# Engineering a nanobody against a DUF469 domain-containing protein

The target is a DUF469 domain-containing protein from the Telluria group.

Target sequence: MSRSHHRANRRQRKKMHLGEFQELGFMVDAKLAAGQDEAQRDSLLYRFLLEAIEANGLAFGGGMNSDFSGFVVSDKAYGKVEERHRELVRAWLEGQDALQQVQVGELRDAWYGWG

Starting nanobody, numbered sequentially like the target: QVQLQESGGGLVQAGGSLRLSCAASGGIFSSLRLAWFRQAPGKAREFAAGIGRSGSSTDYEDSVKGRFTISRDNAKNTMYLQMNSLKPEDTAVYYCAAVDSIGDGDDGFAIFKIYWGKGTQVTVSS

This is the structural model for those sequences.
Amino acid sequence: MSRSHHRANRRQRKKMHLGEFQELGFMVDAKLAAGQDEAQRDSLLYRFLLEAIEANGLAFGGGMNSDFSGFVVSDKAYGKVEERHRELVRAWLEGQDALQQVQVGELRDAWYGWG
Amino acid sequence: QVQLQESGGGLVQAGGSLRLSCAASGGIFSSLRLAWFRQAPGKAREFAAGIGRSGSSTDYEDSVKGRFTISRDNAKNTMYLQMNSLKPEDTAVYYCAAVDSIGDGDDGFAIFKIYWGKGTQVTVSS
Repeated sequence: MSRSHHRANRRQRKKMHLGEFQELGFMVDAKLAAGQDEAQRDSLLYRFLLEAIEANGLAFGGGMNSDFSGFVVSDKAYGKVEERHRELVRAWLEGQDALQQVQVGELRDAWYGWG
Repeated sequence: QVQLQESGGGLVQAGGSLRLSCAASGGIFSSLRLAWFRQAPGKAREFAAGIGRSGSSTDYEDSVKGRFTISRDNAKNTMYLQMNSLKPEDTAVYYCAAVDSIGDGDDGFAIFKIYWGKGTQVTVSS
């Protein structure tokens, strides 16, 4: 965390996503079990987005050629992503028989912490 | 940005049929993963039927299997839900949903964005 954060006024902190306006996120990774057809895979994705992500005020961006590999952040500007969100998402993913090798990363700064 | 508009809802007696339509704009329709969800009064929005990008693969929630048929016409940018043998428990607001997986030009990266229509009311009287 930069030492300049202590000197920024509220408007500056909001614009730069610092202090009380910091946005956190976490990585997720899970693999589909063998034998899923296209529609069953897509049904899992729809349900993940609705039940685990949108229902908890979250948003998901995918990556690395996996349907469930990517990052989770708040769906609101300056919203709070907390440890409970990690636990909810992990529980949802681990509850799916069609998903394997579930991994949920630590909370990281969504703007400055990925790089 | 994908925009979705449902139509075809209404009041129907038990045993009857309705056909819902969902017109999509603002994206590449053939690349969209498409589904119908429904929300009964006082309940969470739940998956009803889904269809793959080619239209050849479908999935259904158990309570609608054999009665509902999802289809898509990529030339008309429209998804359909044919609902037959309707029951009072099918009463709900039906929502069209689309998931767009747009790459940022790099291999292996996709952004999953879910888009919702405004919903269409289906009421099945006993």

All structures and binding effects described here are predicted by computation, and none has been measured.

## Round 1: A35I

The starting nanobody is the first template, the design to beat. Its CDR1 residue A35, which rests against target Y46, becomes isoleucine.

The variant ranks worse. It has no reliable modelled pose, but one inference is that a larger, branched side chain does not fit beside the tyrosine.

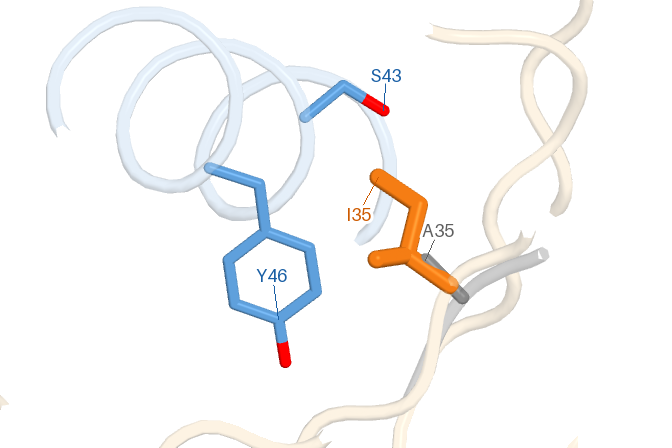
A35I near target S43 and Y46, with the old side chain gray, the new one orange and target residues blue. Dashes in these pictures mark polar contacts in a single prediction; the discussion ignores those that don't recur across predictions.

## Round 2: R33W

In CDR1, R33 lies against target D42 and Y46 and forms a salt bridge with the aspartate.

Tryptophan here is predicted to be damaging. The complex cannot be modelled with confidence, though losing the charge pair and adding a rigid ring are both plausible costs.

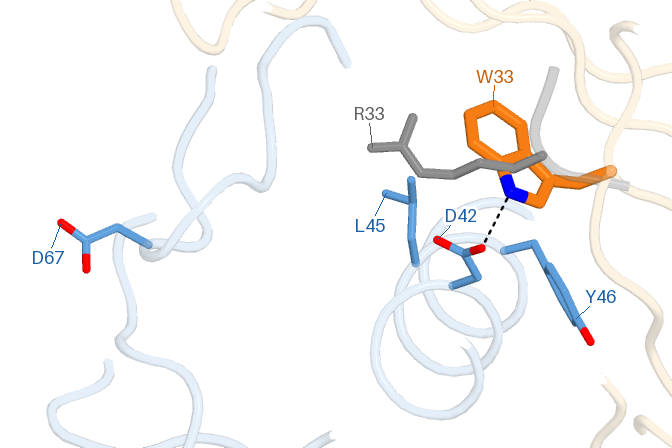
R33W with target D42, L45, Y46 and D67.

## Round 3: S57R

The CDR2 residue S57 hydrogen-bonds to the backbone of target A39.

Arginine is predicted to be tolerated, with no gain, so the template stays. R57 leans on target A39 and forms a salt bridge with target D37, which may simply offset the lost hydrogen bond.

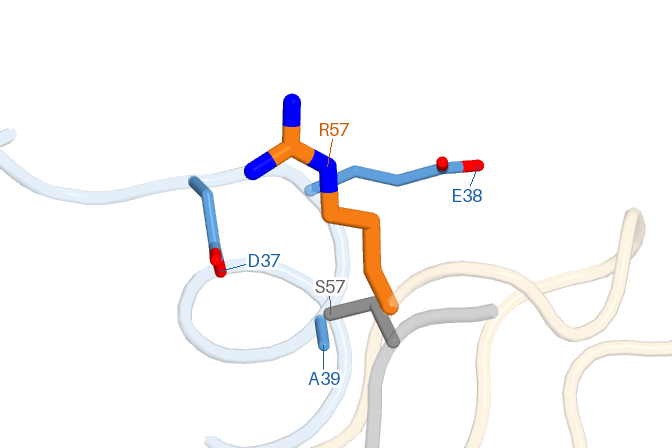
S57R with target D37, E38 and A39.

## Round 4: R33F+L34G+A35Q+G50F

All of these positions meet target Y46: R33 and A35 by packing, L34 through a backbone hydrogen bond, and G50 in CDR2 only faintly. R33 also pairs with target D42.

The combination ranks worse and yields no dependable pose. Crowding around the tyrosine or loss of the salt bridge could be responsible.

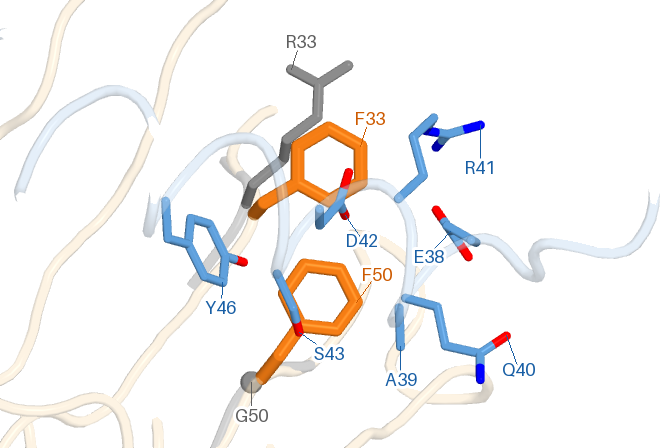
R33F and G50F, laid onto the template's pose, with target E38, A39, Q40, R41, D42, S43 and Y46.

## Round 5: R33N+G55P+F112Y+I114P

R33 supplies the salt bridge to target D42, while G55 in CDR2 has no lasting contact. In CDR3, F112 sits against target L45, L49, F60 and G62, and I114 against target L49.

Together the replacements are predicted to be damaging. With the pose uncertain and both charged and hydrophobic contacts altered, no single cause can be assigned.

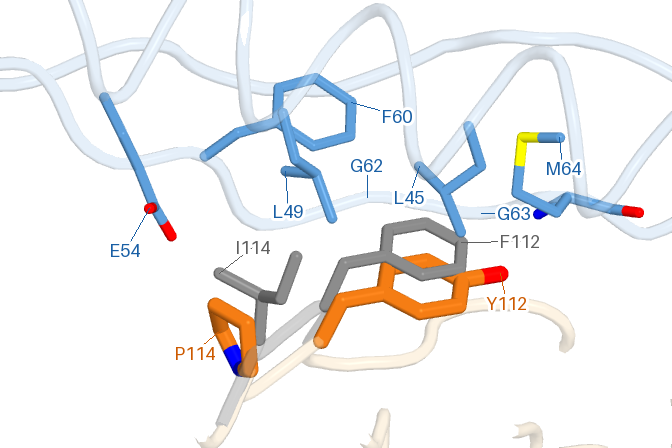
F112Y and I114P with target L45, L49, E54, F60, G62, G63 and M64.

## Round 6: S54P+F109H

S54 in CDR2 grazes target E38, and F109 in CDR3 lies over target G62 and F71.

This pair ranks level with the template and is not kept. P54 makes no persistent contact, while H109 leaves target F71 and hydrogen-bonds to the backbone of target G63. That polar contact may compensate for the lost aromatic packing.

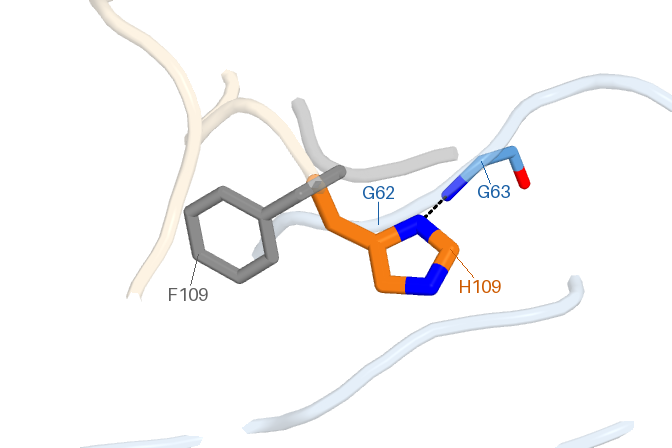
F109H with target G62 and G63, the old binder laid onto the new pose.

## Round 7: R53Y+S57R+F109I+I111A

R53 in CDR2 holds target E38 by a salt bridge and a backbone hydrogen bond, and S57 bonds to target A39. F109 covers target G62 and F71, whereas nearby I111 has no regular partner.

The variant ranks worse, and its placement is unresolved. Since S57R alone is tolerated, the cost probably comes from the other replacements or their combination.

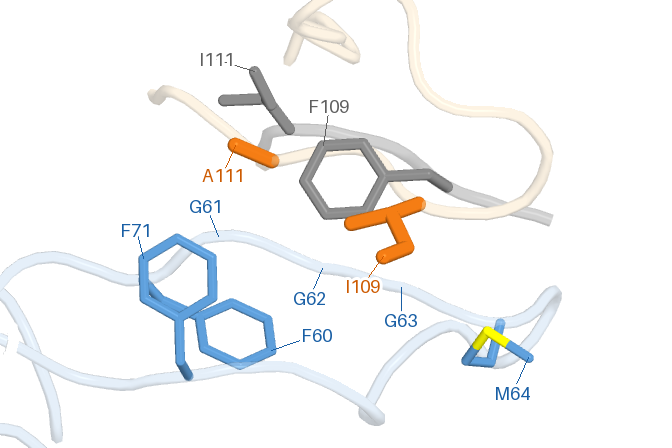
F109I and I111A, laid onto the template's pose, with target F60, G61, G62, G63, M64 and F71.

## Round 8: G52I

G52 in CDR2 only brushes target E38 and D42.

Isoleucine is predicted to be strongly advantageous, and this variant becomes the template. I52 packs against target E38 and A39, probably filling space along the helix that glycine leaves empty. Elsewhere, the backbone of I114 gains a hydrogen bond to target E54, while framework R45 leaves target L50 and S57 loses its bond to target A39.

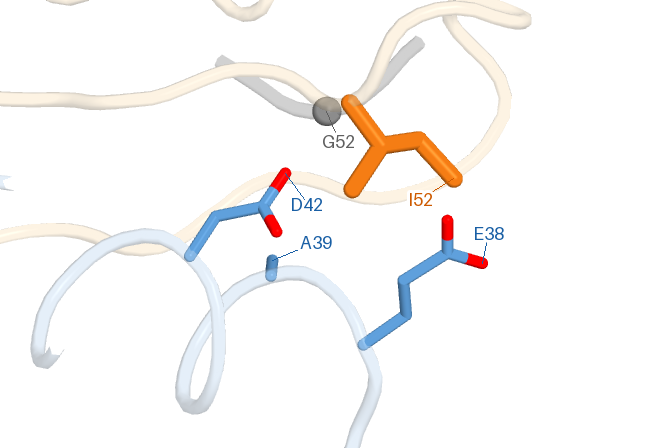
G52I with target E38, A39 and D42.

## Round 9: R33L+I52G+T58K+F112Y

R33 pairs with target D42, I52 covers target E38 and A39, and T58 in CDR2 skims that alanine. F112 now contacts target L45, L49, F60 and G61, with a backbone hydrogen bond to target F60.

The result ranks far worse. Y112 preserves the phenylalanine's contacts and K58 stays peripheral, but L33 packs without a salt bridge and G52 gives up the helix packing. Those losses are the likeliest causes, particularly the reversal of round 8.

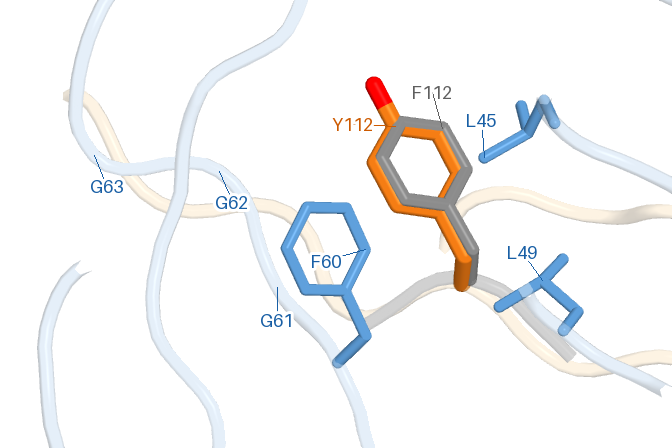
F112Y with target L45, L49, F60, G61, G62 and G63.

## Round 10: I51L

I51 in CDR2 has only marginal contact with target Y46.

With leucine, the design ranks worse. The L51 backbone hydrogen-bonds to target Y46 and binder R45 returns to target L50, apparent gains that do not explain the decline.

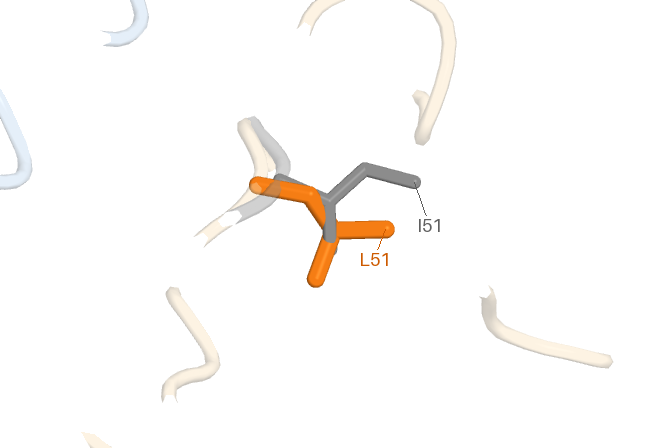
I51L, with no target residue close enough to draw.

## Round 11: D59N

D59 in CDR2 sits against target A39 and Q40 and hydrogen-bonds to target S43.

The replacement is predicted to be tolerated, leaving the template unchanged. Asparagine makes the same contacts, suggesting that shape and hydrogen bonding matter more here than negative charge.

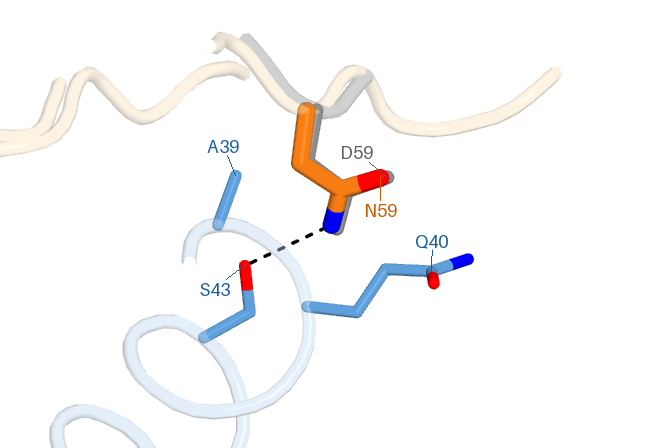
D59N with target A39, Q40 and S43.

## Round 12: V99Y+A110V

In CDR3, V99 touches target Y46 and L49, while A110 pairs backbone to backbone with target G62.

These replacements are predicted to be damaging. V110 keeps its bond, and Y99 adds contact with target L45 and a backbone hydrogen bond to target Y46. However, binder R33 and F47 stop packing against that tyrosine, and F112 loses target L45. The larger ring may displace its neighbours, although its effect is not isolated.

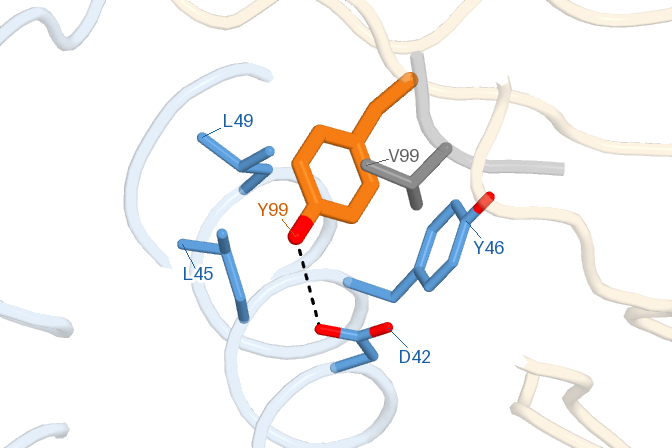
V99Y with target D42, L45, Y46 and L49.

## Round 13: D107S+I114L

D107 in CDR3 makes no sustained contact. I114 rests on target L49, and its backbone bonds to target E54.

The pair ranks better and is carried forward as the template. S107 remains unengaged, while L114 keeps the old contacts and also reaches target L50. Leucine branches farther from the backbone and may cover this hydrophobic helix face better, though removing the charge at binder position 107 could also contribute.

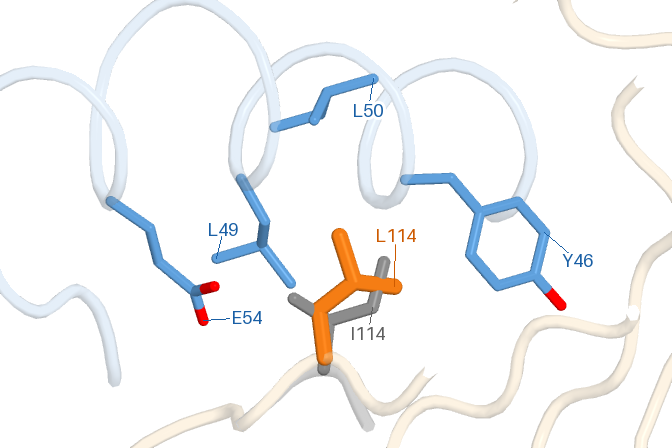
I114L with target Y46, L49, L50 and E54.

## Round 14: R53W+L114I

R53 by now only grazes target E38. L114 spans target L49 and L50 and bonds to target E54.

This variant ranks worse. W53 stays at the margin, and I114 keeps the hydrogen bond but packs against target E54 instead of L50. The result fits a preference for leucine, without excluding a cost from tryptophan.

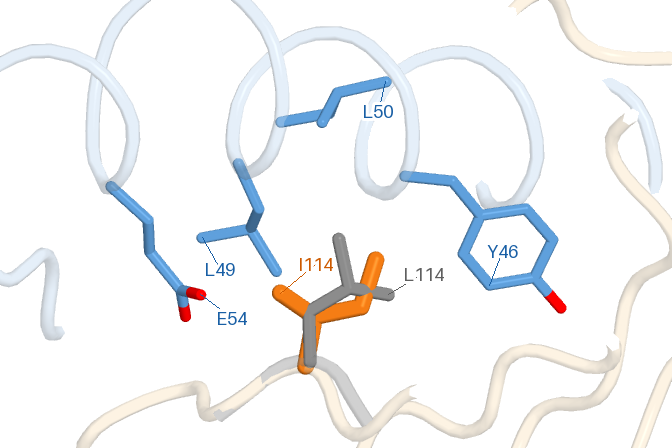
L114I with target Y46, L49, L50 and E54.

## Round 15: I28T+S31R+D100E+G105E

I28 and S31 lie in CDR1, and D100 and G105 in CDR3. None touches the target consistently.

The set is predicted to be advantageous and becomes the template. Of the new residues, only E105 reaches the target, skimming its G62, G63 and M64. Meanwhile R33 gains target L45, and F109 no longer packs against target G62 and F71. These contacts do not clearly explain the gain, which might reflect altered loop conformations.

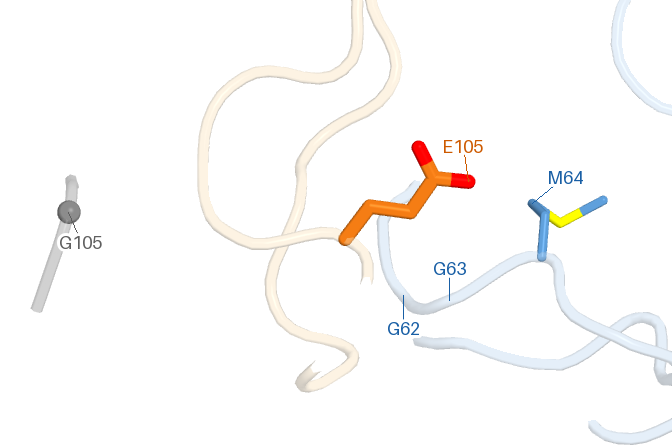
G105E with target G62, G63 and M64, the old binder laid onto the new pose.

## Round 16: L114V

L114 still covers target L49 and L50, with its backbone bonded to target E54.

Valine is predicted to be severely damaging. It retains only target L49, and renewed contact between binder R45 and target L50 does not make up the difference. The shorter side chain apparently cannot span the patch, and the backbone hydrogen bond is lost as well.

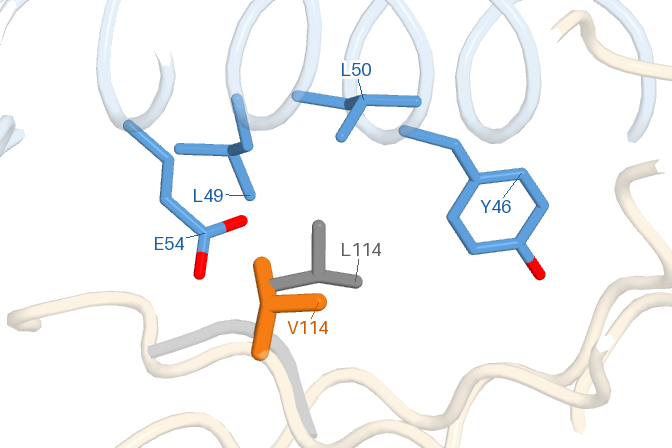
L114V with target Y46, L49, L50 and E54.

## Round 17: I51L+F109L

I51 makes glancing contact with target Y46, as F109 now does with target G62.

The ranking is essentially unchanged, and the template stays. Both leucines remain at the fringe of the interface. Comparison with round 10 suggests that the effect of I51L depends on the surrounding sequence.

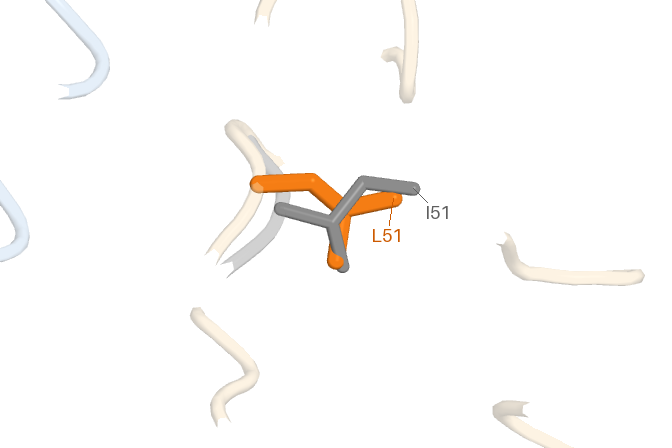
I51L, with no target residue within drawing range.

## Round 18: R33F+A35M

R33 lies along target D42, L45 and Y46, keeping its salt bridge but sitting near the like charge of target R41. A35 abuts target Y46.

The variant ranks far worse and has no trustworthy pose. Any relief from repulsion is probably outweighed by the lost salt bridge, crowding at binder position 35, or both.

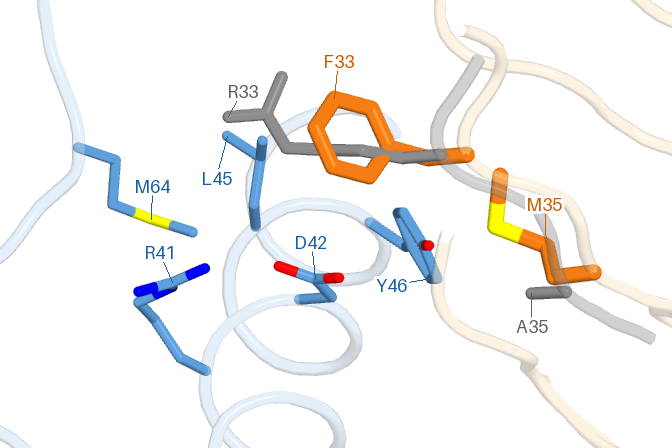
R33F and A35M with target R41, D42, L45, Y46 and M64.

## The final design

The best design is the template from round 15, carrying I28T+S31R+G52I+D100E+G105E+D107S+I114L. It ranks far better than the starting nanobody, and its interface is predicted with confidence.

Final sequence: QVQLQESGGGLVQAGGSLRLSCAASGGTFSRLRLAWFRQAPGKAREFAAGIIRSGSSTDYEDSVKGRFTISRDNAKNTMYLQMNSLKPEDTAVYYCAAVESIGDEDSGFAIFKLYWGKGTQVTVSS

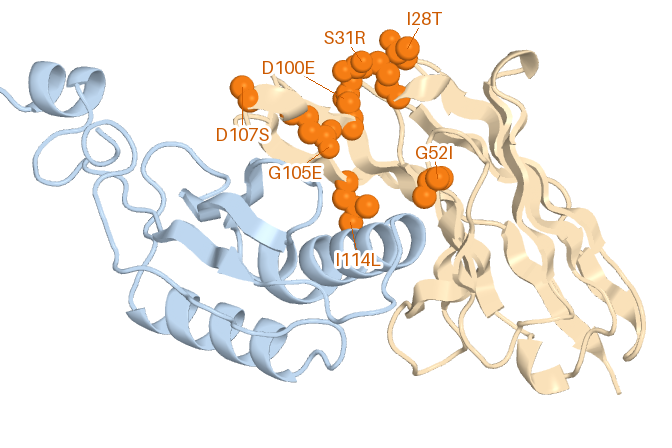
The final complex, with the target pale blue, the binder pale orange and side chains that differ from the start as orange spheres.

## What this target wants from a binder

The predictions favor close hydrophobic coverage of the target helix bearing L45, Y46, L49 and L50. Binder A35, V99, F112 and L114 provide it, together with the untested framework aromatics F37, F47 and W116. Position 114 does best with leucine, which reaches both target L49 and L50 while its backbone bonds to target E54.

Toward the start of that helix, the models favor isoleucine over glycine at binder position 52, and arginine at 33 to pair with target D42. Binder position 59 accepts either aspartate or asparagine for its hydrogen bond to target S43. On the neighbouring target strand, G62 and F60 pair with the backbones of binder A110 and F112.

The predictions argue against shortening L114 to valine, enlarging A35 or replacing R33, and less directly against a bulky ring at binder position 99. Binder positions 57 and 109 allow some variation. Added bulk appears to help where it fills open space, as at binder position 52, and to hurt in the close packing around target Y46.